An isoleucine in a helix of putative glycerol kinase 5, from Spirurina, stands out among charged neighbors at the site where this nanobody sits.

Target sequence: MLSFVAEGCSHDTALPLKWARSIGLFDDVAQTSSIAAKTPHTDLCFVPAFGGLQTPINDTNACCAFLGLRADTSKEHMLRAILESIAFRMYQIWNAVLKEITFEVSQVVRCCGGVSSNDFICQTISTLVNRPVQRISEQSFASARGVAMMAGITAGMWKKSDLDDMIQIDKTFTPRIDERSTLLNAFRRWEHNIKRCLHYYDT

Starting nanobody: EVQLQASGGGLVQAGGSLRLSCAASRSISNILMEGWYRQAPGKQRELVASIQDNGETRYPDSVKGRFAISRDNAENTVYLQMNSLKPEDTAVYYCNTITNRGREFWGQGTQVTVSS

Modelled complex:
Amino acid sequence: MLSFVAEGCSHDTALPLKWARSIGLFDDVAQTSSIAAKTPHTDLCFVPAFGGLQTPINDTNACCAFLGLRADTSKEHMLRAILESIAFRMYQIWNAVLKEITFEVSQVVRCCGGVSSNDFICQTISTLVNRPVQRISEQSFASARGVAMMAGITAGMWKKSDLDDMIQIDKTFTPRIDERSTLLNAFRRWEHNIKRCLHYYDT
Amino acid sequence: EVQLQASGGGLVQAGGSLRLSCAASRSISNILMEGWYRQAPGKQRELVASIQDNGETRYPDSVKGRFAISRDNAENTVYLQMNSLKPEDTAVYYCNTITNRGREFWGQGTQVTVSS
């Protein structure tokens, strides 16, 4: 039996950070995860819809927005909200995939690509999905993903242990189950706010 | 092949205590995380205690302060001390070990029933 999670790496996850840098929310992309981790959570939401919102929402006319700004909102709060929104989008996709599949999935989630370079995003995803998240190297993912996805989709011919031997793991994140209920409440608020941004450009 | 054996379940009255054990048939190298999960009939499995390789423990709010996970490396055993048990704690409890390489080992369940 093959157990795995389909990993969709969105090319659009880099755009919110590029935009945030261009308007001065941070200087060094390598510091964004530590800045966000040190910044207290607030009710601030970011809707990451620069090119609309794809699966599962599928609304090309959705707009970007910050919702819940306050007079004391800092650029660090805005940066944290942007990074959280990326994790929330991945969690939406995760939930949509789980509803569609009928086979067992591994307790461990693996990620690569642009989002996986940010420790705050990976940690947030781990807590949301309530499973360990492992960042794998780009090279290991390209080889393992191509081979495993084709076999897992068509034949299920590979044992999980064979794939584990091929994968180079860079870092592992474990779920912070004591923080999860607060994070899920933030996700539900964020999903509600997404609805306020749908159909914005309809014409 | 490593086997996990969960034991220590049973019937207990509300307010009582139980201690669950999860014994590994042999030492497991490179442990990332060990945990206890529970599943009531018709409900999704939920993680109720975790212990990291560095000894850090975490619990959801529903059991925090009542449940305590611990590890005895000499006996290859993980424990779950459950105090102040409530009828809503009634479930099959499963132990789990995950290695740094992402290998998973699961114990068979042990039934915990809390009567009012």

All structures here are computed, so every effect on binding is a prediction, not a measurement. Numbering runs sequentially along each chain, without an antibody scheme.

That isoleucine, target I177, lies against binder L47, R58 and P60. The binder's CDR1 loop covers target P132, T172 and T174, while CDR3 runs past target Q107, V108 and R110. Each candidate makes substitutions in the working design, the best nanobody so far.

Binder G102, in CDR3, only grazes target V108, R110, Q134 and K160. What does G102I do?

Prediction: Affinity is expected to fall sharply, and the candidate is dropped. It has no reliable modeled pose. A branched side chain may crowd the target, or the loop may need glycine's backbone freedom.

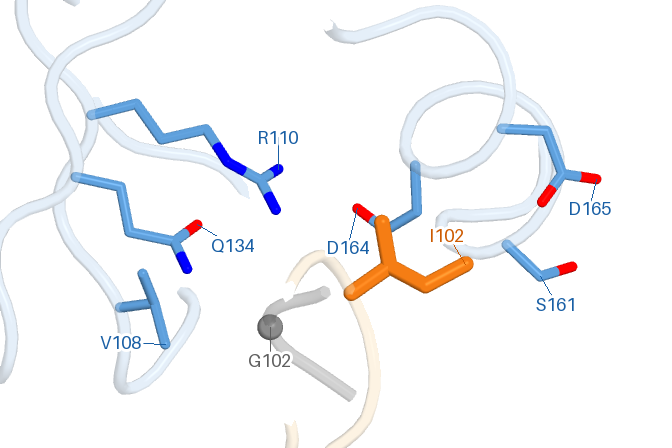
G102I overlaid on the earlier pose, with the old residue gray, the new one orange, and target residues including V108, R110 and Q134 blue. These views use one predicted model apiece and draw its polar contacts as dashes; the text counts only contacts that most of the models share.

Binder L32 rests on target T172 and T174, binder Q52 hydrogen-bonds to T174, and binder Y59 brushes target I177 and D178. How do L32N, Q52N and Y59K fare together?

Prediction: Computed affinity falls far below that of the working design, which stays. No dependable pose emerges. Losing leucine's nonpolar surface is a plausible cause, but the substitutions cannot be separated.

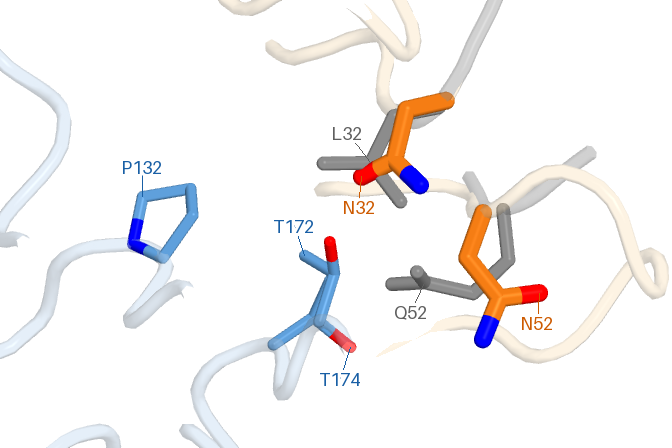
L32N and Q52N on the earlier pose, beside target P132, T172 and T174.

Binder I98 lies against target Q107, V108 and P132. Binder R101 hydrogen-bonds to target R110, D164 and I167 and leans on I169. What follows from I98V and R101G, with Y59F at the interface's edge?

Prediction: There is a large fall in expected affinity, and none is kept. The binder cannot be placed with confidence, perhaps because shortening both CDR3 side chains removes the loop's support.

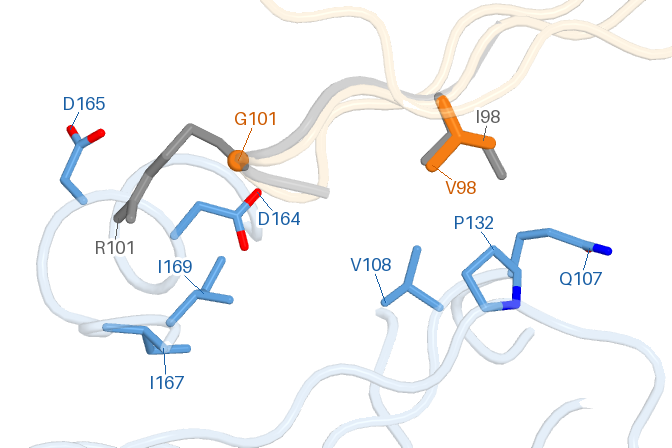
R101G and I98V on the earlier pose, near target V108, P132, D164 and I169.

What if G102W puts an aromatic ring where the binder's glycine skims target V108 and R110?

Prediction: Modeled affinity falls steeply, so glycine stays. No convincing pose is found. As with isoleucine, the loop may lack the room or flexibility for this side chain.

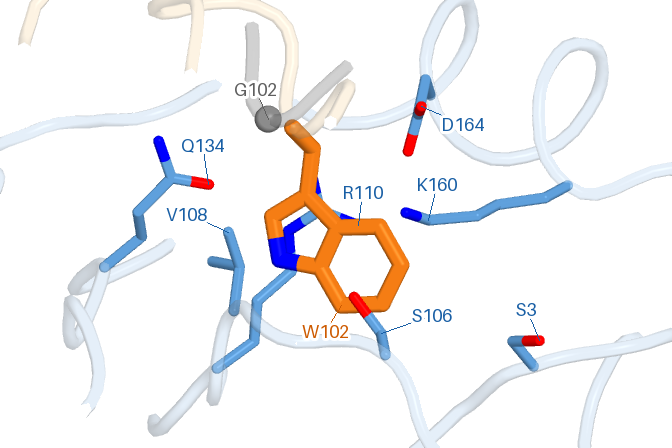
G102W on the earlier pose, among target V108, R110, Q134 and K160.

Binder S50, in CDR2, scarcely reaches target I177. How does S50H compare?

Prediction: Computed affinity rises, and S50H enters the working design. Histidine lies against target I177 and hydrogen-bonds to the backbone of target P175. Its ring probably fills space that serine is too short to occupy.

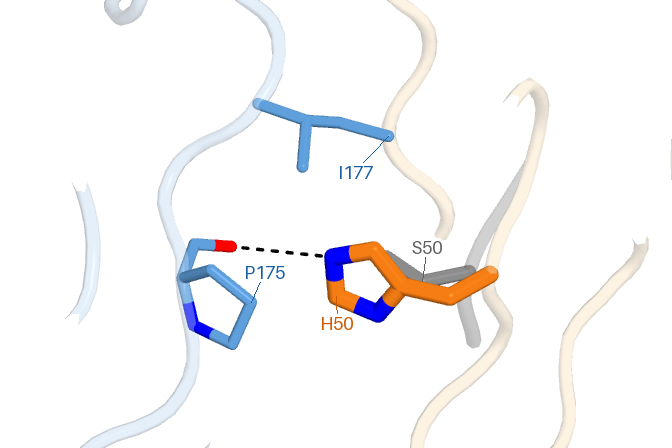
S50H with target P175 and I177.

Binder I98 now sits against target Q107 and P132. What does I98V do alone?

Prediction: Expected affinity falls a long way, and isoleucine is retained. Valine only grazes target Q107 and V108 and no longer rests on P132. It is just one carbon smaller, which suggests that this nonpolar contact depends on reach.

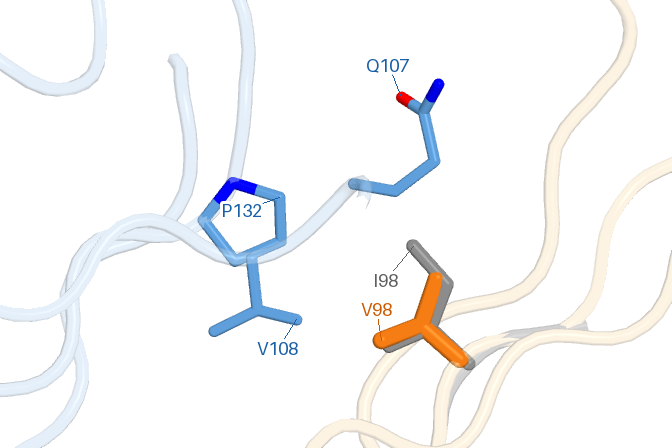
I98V with target Q107, V108 and P132.

Binder Q52 both touches and hydrogen-bonds to target T174. What is the effect of Q52L?

Prediction: Modeled affinity rises, so Q52L joins S50H. Leucine gives up the hydrogen bond but stays against T174, whose methyl group may suit a nonpolar partner. Binder H50 trades its bond to target P175 for packing, and binder D61 gains a hydrogen bond to target S181. Binder M33 and I98 lose their packing with target T174 and Q107, respectively, so the gain may reflect a wider resettling.

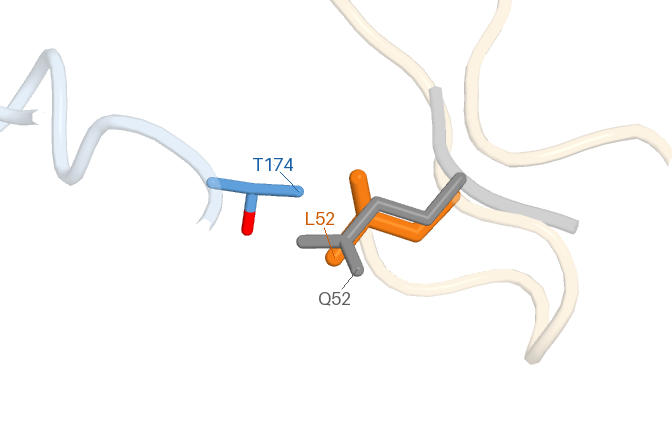
Q52L with target T174.

Binder I98 now rests on target V108 and P132, while binder Y59 skims target I177 and D178, and binder G102 skims target V108 and Q134. What comes of Y59L, I98P and G102D?

Prediction: The combination is set aside, as computed affinity falls sharply. No pose is trustworthy. Proline restricts the backbone and aspartate adds charge, and either could disturb CDR3.

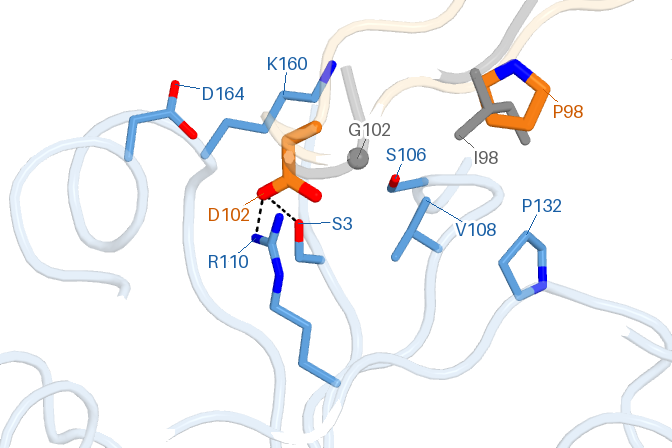
G102D and I98P near target V108, R110 and P132.

Binder M33, in CDR1, leans on target P132. How does M33Y fare?

Prediction: Expected affinity falls greatly, and methionine remains. Tyrosine still meets P132, but binder I98 shifts from target V108 to Q107. Binder R58 loses its salt bridge to target D178 and bonds to the backbone of target P175. The rigid ring may displace neighbors that flexible methionine accommodates.

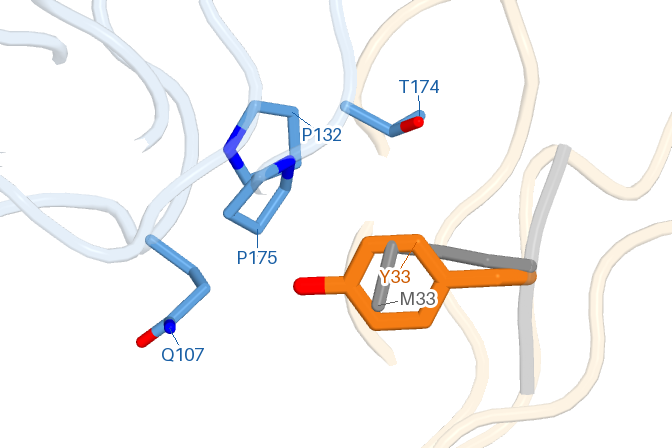
M33Y with target Q107, P132, T174 and P175.

Binder R101 hydrogen-bonds to the backbones of target D164 and I167 and lies along I169. It also has a backbone hydrogen bond with target R110, whose like charge is close. What does R101N do?

Prediction: Modeled affinity falls steeply, so arginine is kept. Asparagine preserves the R110 bond, and binder G102 gains a backbone bond to target K160, but the D164, I167 and I169 contacts vanish. Arginine's long reach apparently outweighs any repulsion.

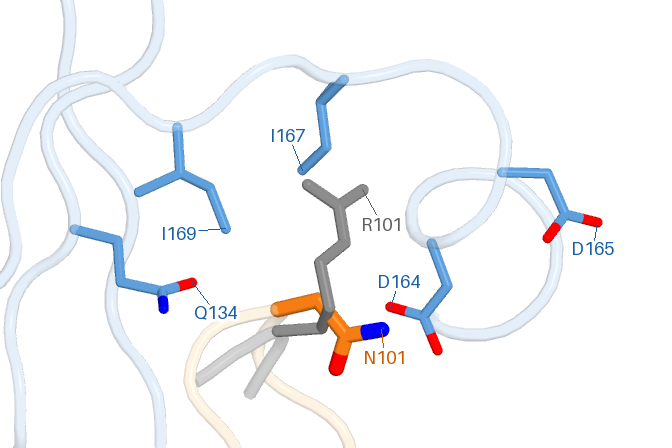
R101N with target D164, I167 and I169.

Binder E104 lies against target S106 and Q107 and hydrogen-bonds to the Q107 backbone. What happens when E104K reverses its charge?

Prediction: A large fall in computed affinity leaves the working design as it is. The pose becomes uncertain. Lysine's side chain cannot accept a hydrogen bond as glutamate's does, which may explain the loss.

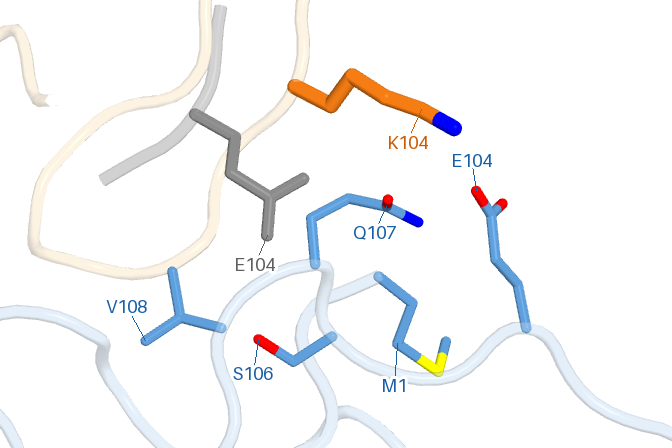
Binder E104K near target S106, Q107 and the target's own E104.

Binder Y59 has only glancing contact with target I177 and D178. How does Y59Q compare?

Prediction: Expected affinity is about unchanged, and the working design keeps tyrosine. Glutamine brushes the same residues, suggesting that the ring contributes little here.

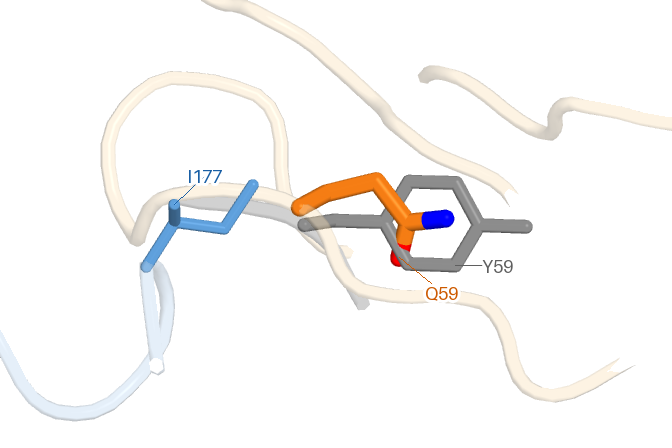
Y59Q with target I177.

With S50H and Q52L in place, binder G102 lightly touches target V108 and Q134. What does G102I do in this setting?

Prediction: Once again modeled affinity falls sharply, and glycine stays. There is no reliable pose, so the CDR2 substitutions do not seem to relieve the constraint on CDR3.

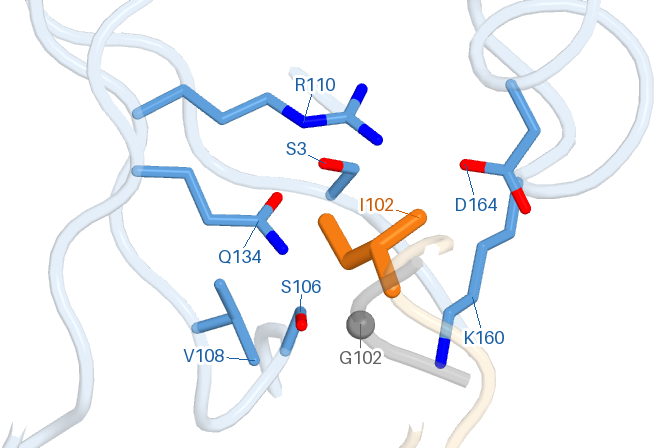
G102I among target V108, R110, Q134 and K160.

What about G102D alone, at the same glycine beside target V108 and Q134?

Prediction: Computed affinity falls heavily, and the candidate is discarded. Aspartate might in principle pair with nearby target R110 or K160, yet no credible pose results. Branched, aromatic and acidic replacements all fare badly, pointing to a need for glycine's small size or flexibility.

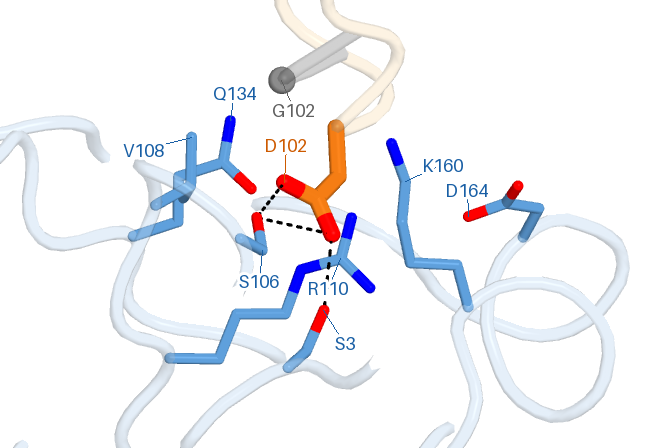
G102D among target V108, R110, Q134 and K160.

Binder L32 covers target P132, T172 and T174, binder I98 meets target V108 and P132, and binder R101 reaches target D164, I167 and I169. How do L32Y, I98L and R101K fare?

Prediction: Expected affinity falls by a wide margin, and none carries forward. The binder's placement is unresolved. I98L stays nonpolar and R101K stays positive, so exact shape may matter, though the bulkier L32Y could be responsible by itself.

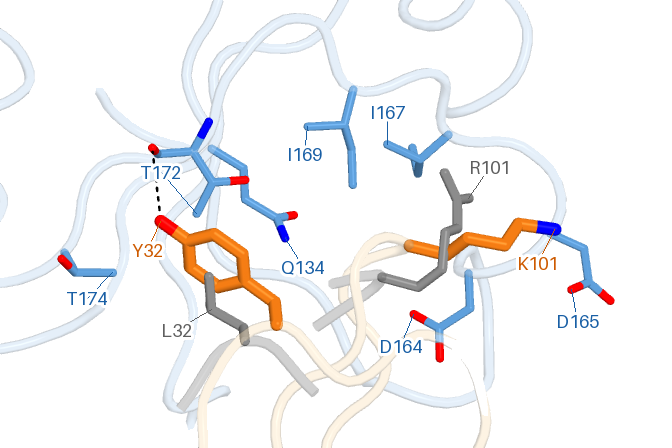
R101K and L32Y with target D164, I167, I169, T172 and T174.

Binder D53 and E56, in CDR2, make no lasting contact with the target, while binder N100, in CDR3, has a backbone hydrogen bond to target Q134. What follows from D53G, E56I and N100Q?

Prediction: Modeled affinity rises, and all three enter the working design. Q100 keeps the backbone bond, and G53 and I56 still lack steady contacts. Binder R58 exchanges its salt bridge with target D178 for hydrogen bonds to target T174 and the P175 backbone. CDR2 may settle differently, but a similar R58 shift accompanies the loss with M33Y, so the contacts do not fully explain this gain. No single substitution can take the credit.

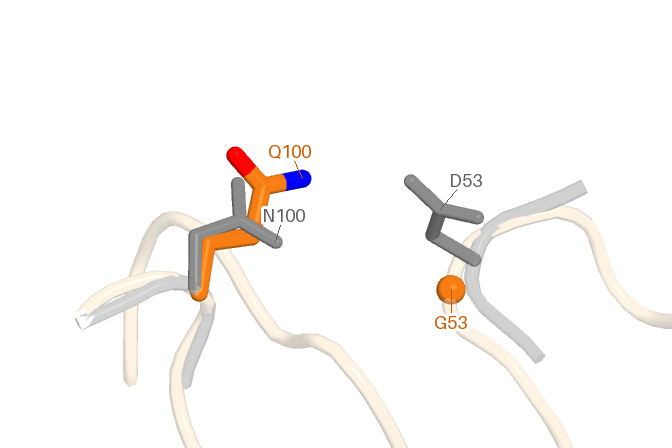
N100Q and D53G, with no target residue near enough to be drawn.

Binder L32 still lies across target P132, T172 and T174. What does L32A do?

Prediction: Leucine is kept, because computed affinity falls sharply with alanine. No dependable pose remains. A lone methyl group probably cannot span the patch formed by the proline ring and the threonines.

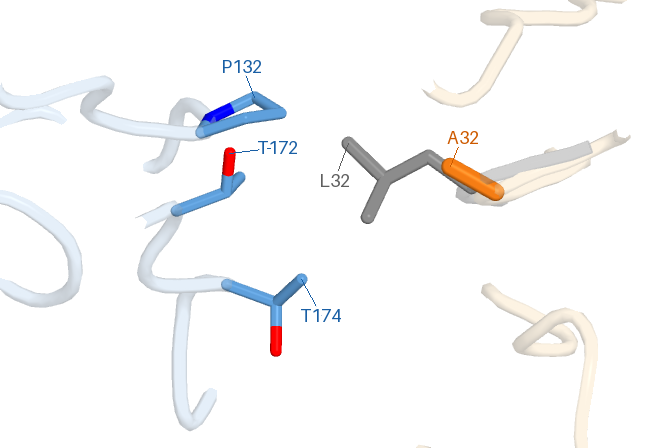
L32A on the earlier pose, beside target P132, T172 and T174.

Binder R58 hydrogen-bonds to target T174 and P175 and lies along R176 and I177. Binder Y59 grazes target I177 and D178, and binder E104 bonds to target S106 and Q107. What comes of R58N, Y59M and E104I?

Prediction: Expected affinity falls far, and the working design stands. The candidate cannot be positioned reliably. It may lose hydrogen bonds in both CDR2 and CDR3, though each substitution's share is unknown.

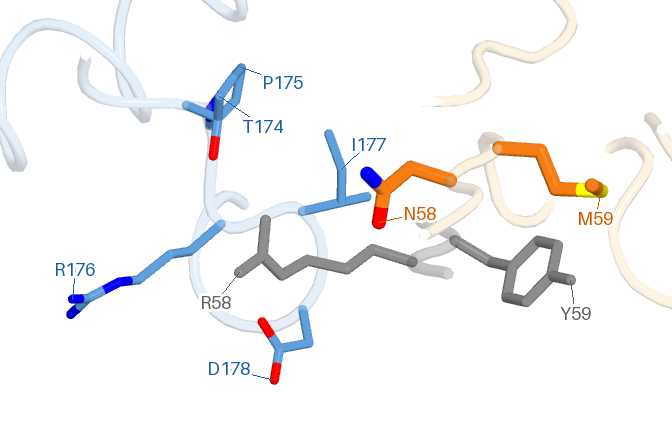
R58N and Y59M with target T174, P175, R176, I177 and D178.

The best design overall carries S50H, Q52L, D53G, E56I and N100Q. Its predicted affinity is far above that of the starting nanobody, and its interface is modeled with confidence.

Final sequence: EVQLQASGGGLVQAGGSLRLSCAASRSISNILMEGWYRQAPGKQRELVAHILGNGITRYPDSVKGRFAISRDNAENTVYLQMNSLKPEDTAVYYCNTITQRGREFWGQGTQVTVSS

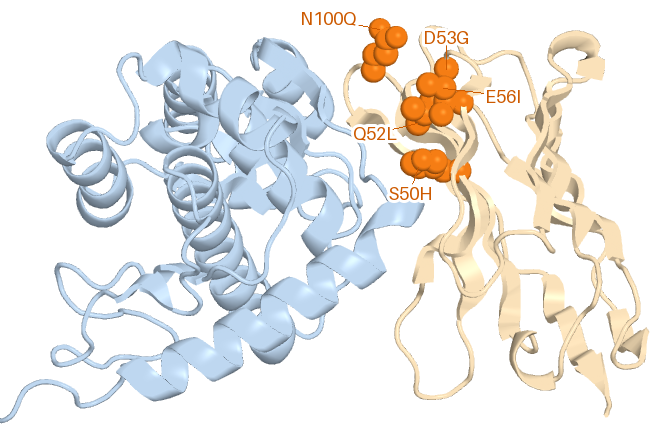
The whole final complex, with the target pale blue, the binder pale orange and the side chains that differ from the start as orange spheres.

The predictions favor closely fitted nonpolar side chains around target P132: leucine at binder position 32, flexible methionine at 33 and isoleucine at 98. In CDR2 they favor histidine at 50 against target P175 and I177, and leucine at 52 against target T174. Binder R58 adds hydrogen bonds there, although it is never changed alone, and D53G, E56I and N100Q are supported only as a set.

In CDR3 they favor a long arginine at 101 to reach the backbones of target D164 and I167, glycine at 102, and glutamate at 104 to accept hydrogen bonds from target S106 and Q107. Binder position 59 appears more forgiving, at least toward glutamine. The changes predicted to cost affinity, and so to avoid, are shortening binder L32, I98 or R101, putting tyrosine at 33, replacing G102 and reversing the charge at 104.